Researcher: The target is signal peptidase I from Nostocaceae: MKKSGVLLTIISMLGLLLQSCNNKYKFYWVPSEAMLPTVQVKDKLLVDTSSYYSQAPQRYDLVLFSPTEQLKKEQYTDPFIKRVVGLPGEKIEIKDGKIYINNQPIQENYILNGQKTLVDICPLEYTPYLSKPVIIPSNSYFMLGDNREKSYDSRCWGIVPKSNLIGKVVKILKY

The starting design is a 65-residue minibinder: QGFYNYEGIPTEENIEAYEENLKEFDELSEKQAESEEEREMFKQVRKQLQQELDQMKEEYRKSQQ

What does the site look like?

Modeller: Every structure and outcome here is computed, without experimental confirmation. Two binder helices lie across the target's strands. Binder F25, L28, F42 and V45 cover a largely hydrophobic patch made of target Y25, F27, L46 and L173. Around it, binder E24 forms a salt bridge with target K44, and binder E34 and E38 pair with target K171.

Researcher: What do binder edits Q1M and E34H do to target engagement?

Modeller: They are predicted to weaken it. At the binder's N-terminus, methionine still touches target P31 but loses the packing and backbone hydrogen bond with target W29. In the loop between the helices, histidine gives up the salt bridge to target K171. Either loss could matter.

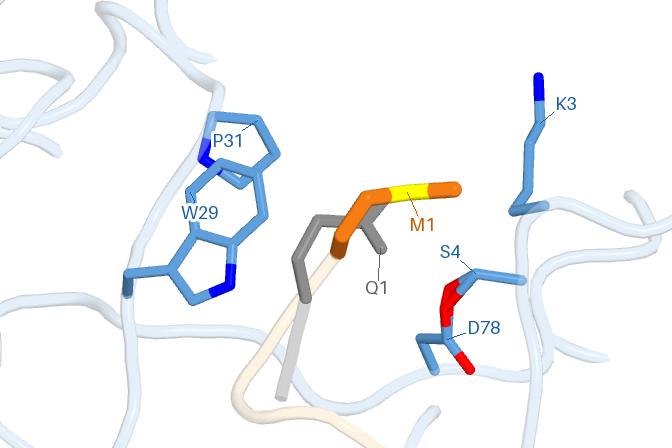
Q1M with target W29, P31 and D78, showing the old side chain in gray, the new in orange and target residues in blue. These views use one predicted model apiece and draw its polar contacts as dashes; only those that persist from model to model count as bonds in the text.

Researcher: Would F3R with N21W tighten or loosen the grip?

Modeller: Tighten it, by prediction, so both edits enter the baseline. In helix 1, binder N21 only grazes target F27, whereas tryptophan rests against target F27 and K44. Arginine in the N-terminal loop settles against target Y28. The broad indole ring plausibly buries more surface, but the binder also shifts, and neither edit can be credited alone.

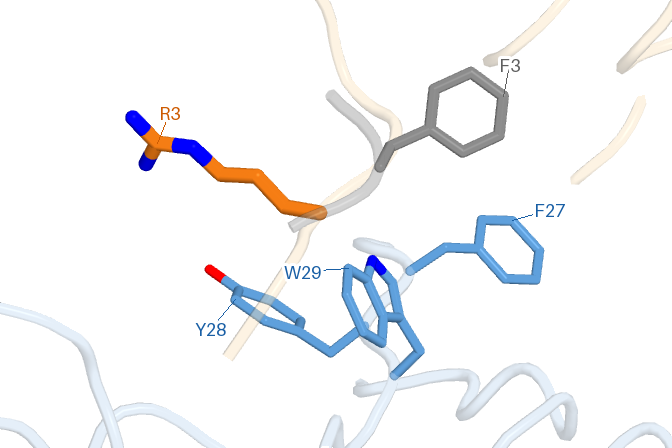
F3R with target F27, Y28 and W29.

Researcher: Is V45F with Q48L an upgrade over that baseline?

Modeller: No, it's a large predicted downgrade, with no reliable placement of the binder. In the baseline's helix 2, V45 fits against target Y25, F27 and L46, while Q48 hydrogen-bonds to the target backbone at N22 and Y25. Phenylalanine may be too bulky, and leucine's side chain cannot make those bonds.

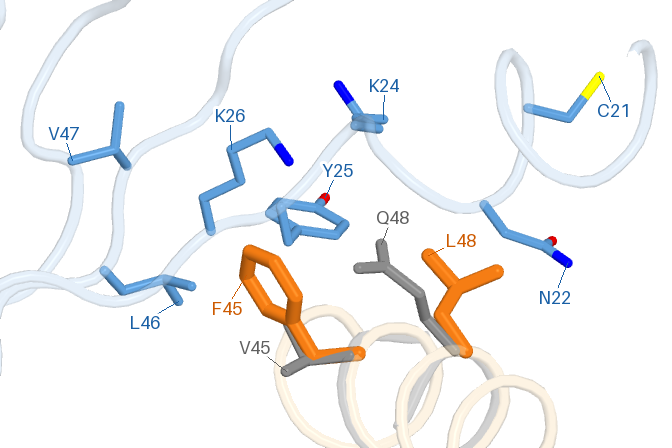
V45F and Q48L laid onto the baseline pose, with target N22, Y25 and L46.

Researcher: If a variant with F25L and E34A were made, would it lose grip?

Modeller: Yes, its grip is expected to loosen. Binder F25 spans target F27 and L173 from helix 1, but the smaller leucine reaches only F27. Alanine removes the salt bridge to target K171. The binder moves too, taking its F42 off target L46.

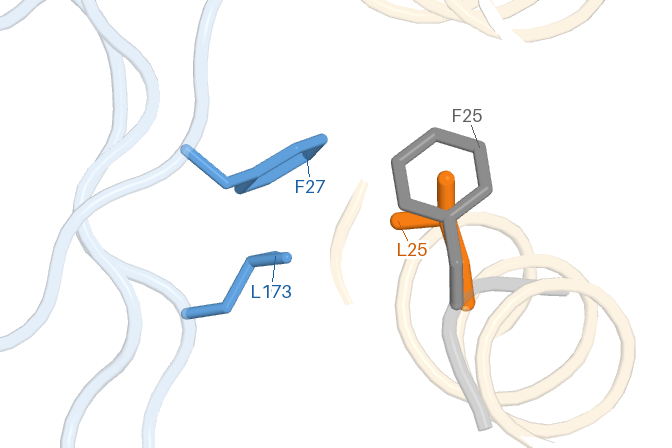
F25L with target F27 and L173.

Researcher: Does G2I with Q32R reduce binding?

Modeller: Yes, predicted binding falls sharply. Binder position 2 trades its backbone hydrogen bond with target W29 for contact with target D78 and P79. Arginine, at the end of helix 1, gains a bond to the backbone of target Y175, but the backbone bond to target K171 goes. The accompanying shift separates binder F25 from target L173, so the new contacts may come at the central patch's expense.

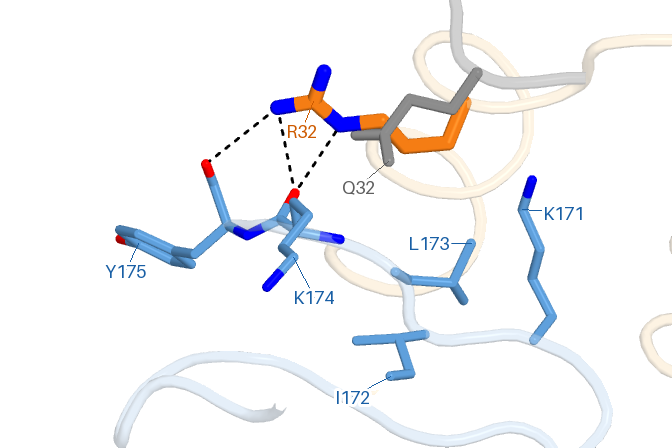
Q32R with target K171, L173, K174 and Y175.

Researcher: What is the prediction for Y4L with L28Y?

Modeller: Probably weaker engagement. Binder Y4 lies against target F27, W29 and K44, while leucine there merely brushes K44. Tyrosine at binder position 28 touches target L173 just as leucine does. The likely cost is lost aromatic coverage from the N-terminal loop, with nothing evident in return.

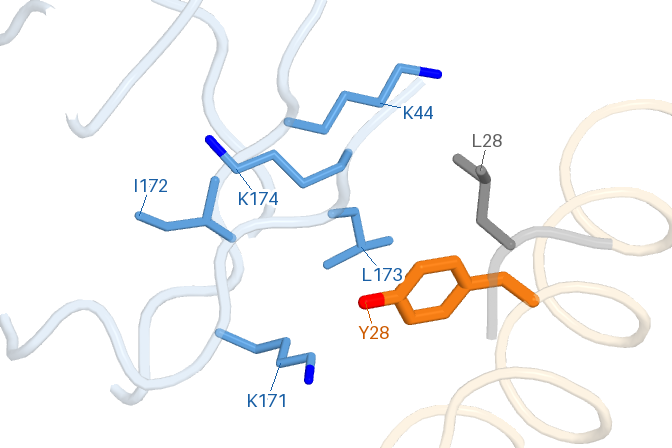
L28Y with target K44, L173 and K174.

Researcher: Would F42R with V45A make the grip tighter or looser?

Modeller: Much looser in the prediction, which finds no dependable bound arrangement. In the baseline's helix 2, F42 contacts target L46, K171 and L173. Arginine would bring positive charge to hydrophobic residues and a lysine, while alanine at binder position 45 would probably leave a gap.

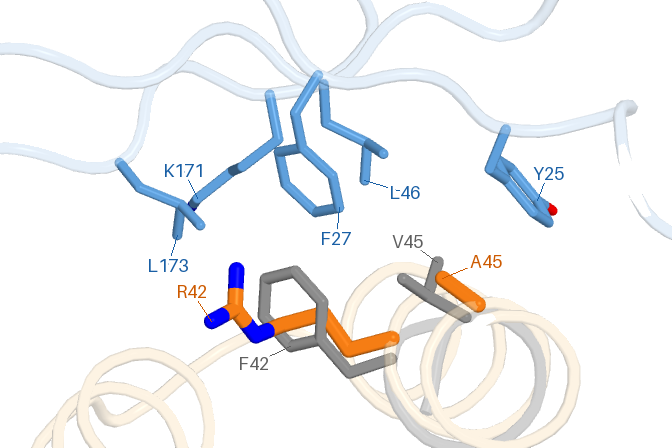
F42R and V45A laid onto the baseline pose, with target Y25, F27, L46, K171 and L173.

Researcher: Does R3L with F42Q improve on the baseline?

Modeller: No, it's a steep computed downgrade, and where the binder sits becomes uncertain. The edits replace the arginine lying against target Y28 and the ring covering target L46 and L173. Glutamine is neutral, which suggests that losing the ring may hurt even without an added charge, though R3L could contribute.

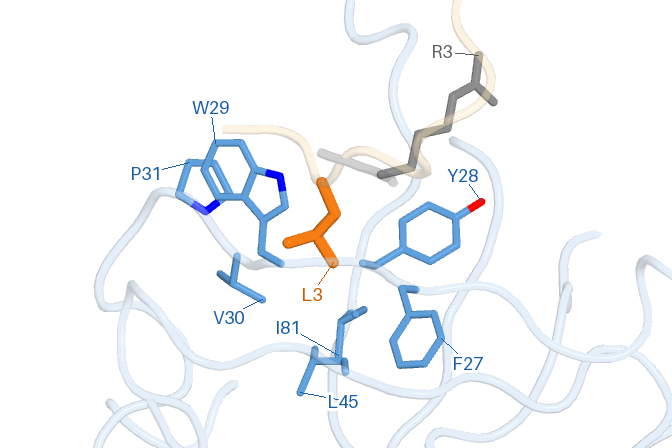
R3L laid onto the baseline pose, with target F27, Y28 and W29.

Researcher: Would a variant carrying W21N and V45I lose grip?

Modeller: Yes, its modelled grip loosens. The restored asparagine touches target F27, W29 and K44 and hydrogen-bonds to K44, while isoleucine loses valine's contact with target F27. As the binder repositions, its Q32, E34 and E38 each lose an interaction with target K171. The cost may therefore lie partly away from the edits.

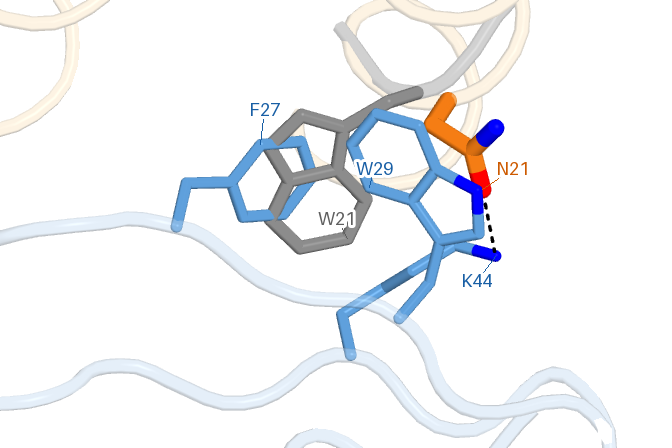
W21N with target F27, W29 and K44, the old binder laid onto the new pose.

Researcher: Do Y4P and E52D reduce binding?

Modeller: Yes, a large reduction is predicted. Proline abandons the tyrosine's contacts with target F27, W29 and K44, and may constrain the loop awkwardly. Binder E52 in helix 2 only skims target N22 and N23, and aspartate makes no lasting contact. Position 4 seems the likelier cause, although it isn't isolated.

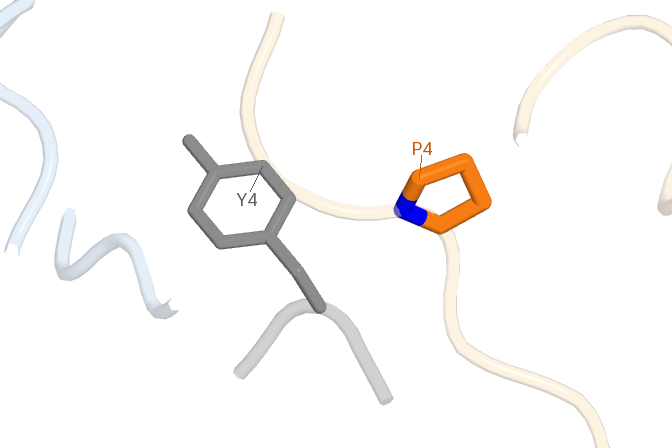
Y4P, with the old binder laid onto the new pose and no target residue near enough to draw.

Researcher: How should R3I with N5R affect engagement?

Modeller: Expect much weaker engagement. Isoleucine loses the contact with target Y28, and the hydrogen bond from binder N5 to the backbone of target F27 disappears. The new arginine just reaches target K26, another positive residue. Together these changes probably leave the N-terminal loop poorly anchored.

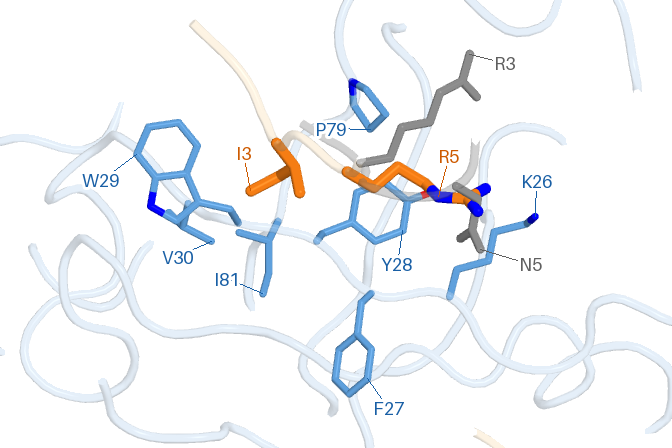
R3I and N5R with target K26, F27, Y28 and W29, the old binder laid onto the new pose.

Researcher: Would F42D with Q51Y tighten or loosen the hold?

Modeller: Loosen it greatly, by prediction, leaving no trustworthy pose. Binder Q51 hardly meets target N22 in the baseline, so suspicion falls on position 42. Aspartate might seem a partner for target K171, but burying its charge against target L46 and L173 is probably costly, as is losing the ring.

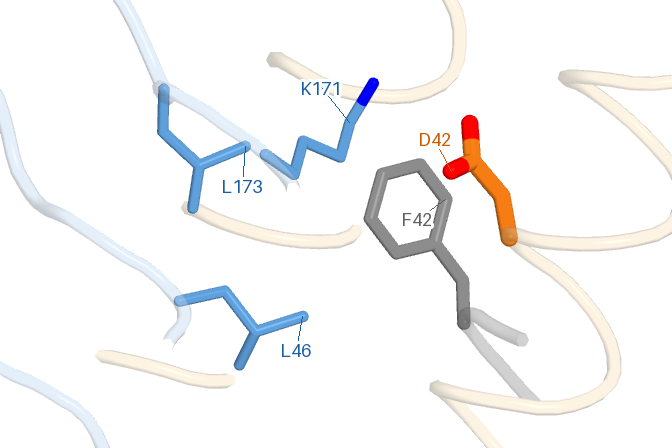
F42D with target L46, K171 and L173.

Researcher: Is N14D with Q32N an upgrade for binding?

Modeller: Yes, it's a predicted upgrade, and both edits join the baseline. Binder position 14 in helix 1 has no persistent target contact either way, and the shorter asparagine keeps glutamine's interactions with target K171, L173 and K174. The pose adjusts, bringing binder F25 onto target L46 and binder L28 onto target K44, while helix 2 sheds some contacts. The edited residues' own contacts don't explain the gain.

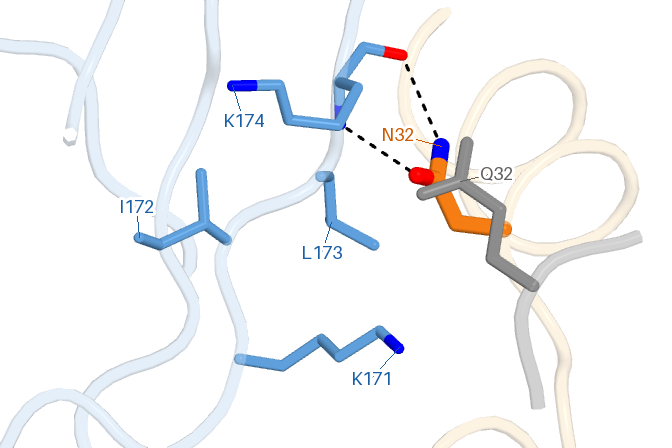
Q32N with target K171, L173 and K174.

Researcher: If N5Y and Q48Y were introduced, would the grip slip?

Modeller: Yes, it is expected to loosen. Binder N5 has no stable contact in this baseline, and tyrosine there only grazes target Y28. At binder position 48, tyrosine bonds to the backbone of target C21 but gives up glutamine's bonds to target K24 and Y25. Glutamine's amide apparently suits that stretch of backbone better.

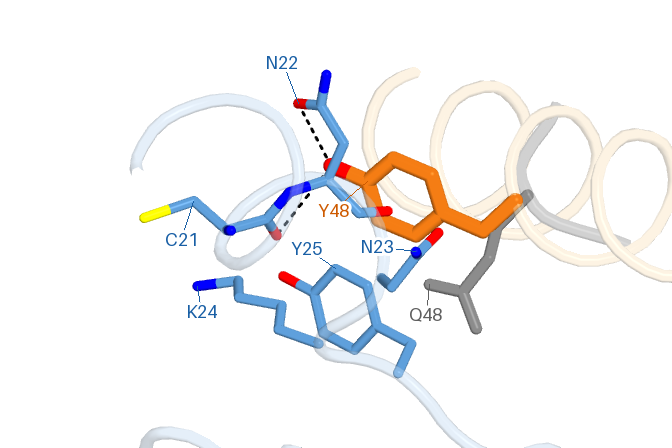
Q48Y with target C21, N22, K24 and Y25.

Researcher: Does K31V with Q48S reduce binding?

Modeller: Yes, computed binding drops a long way. Valine in helix 1 cannot make the lysine's hydrogen bond to the backbone of target Y175. Serine is polar but seems too short to bond with target K24 and Y25. Binder F25 also comes away from target L173.

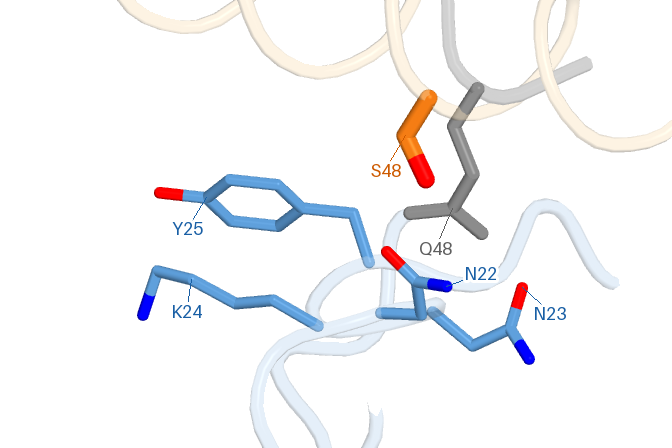
Q48S with target N22, N23, K24 and Y25.

Researcher: What consequence do you predict for R3I with F25W?

Modeller: Probably weaker engagement. Isoleucine removes a positive charge that now sits near target K26, gains a backbone hydrogen bond with target F27, and nestles against target F27, Y28, W29 and K44. However, tryptophan loses phenylalanine's contact with target L46, and binder L28 leaves target K44 and L173. Poorer seating of helix 1 may outweigh the loop's gains.

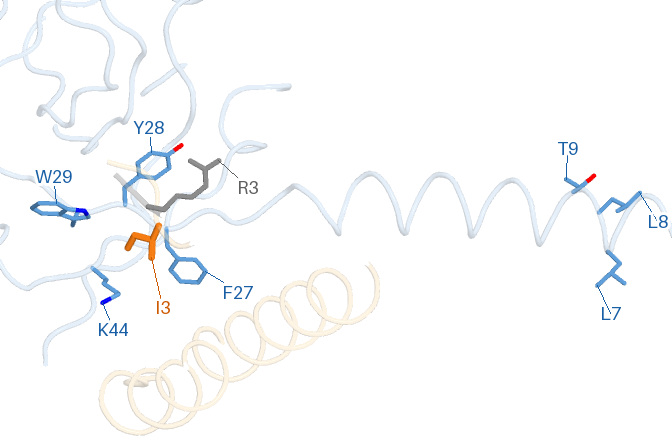
R3I with target F27, Y28, W29 and K44.

Researcher: Which design is best overall?

Modeller: The one carrying F3R, N14D, N21W and Q32N, which has a confidently modelled interface and is predicted to bind far better than the start: QGRYNYEGIPTEEDIEAYEEWLKEFDELSEKNAESEEEREMFKQVRKQLQQELDQMKEEYRKSQQ

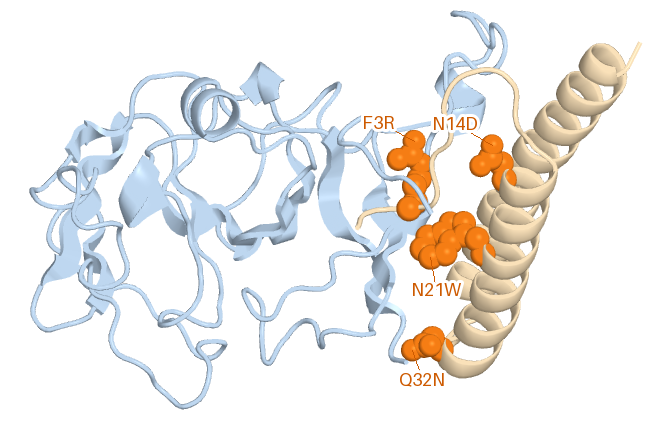
The final complex, with the target pale blue, the binder pale orange and side chains that differ from the start as orange spheres.

Researcher: What does this target want from a binder?

Modeller: Because the edits come in pairs, individual preferences are inferences. The predictions favor closely fitted hydrophobic coverage: binder F25 and F42 over target L46 and L173, a compact V45 against target Y25 and L46, and W21 across target F27, Y28, W29 and K44.

Around that core, they favor amides at binder positions 32 and 48, asparagine and glutamine respectively, bonding to the target backbone. The best design also keeps binder E24, E34 and E38 opposite the target's lysines, K31 bonded to target Y175, and G2 and Y4 in its N-terminal loop.

They argue against polar or charged replacements for binder F42, resizing positions 25 and 45, removing the acid at 34, and gaining loop contacts while the helices lose their fit on the central patch.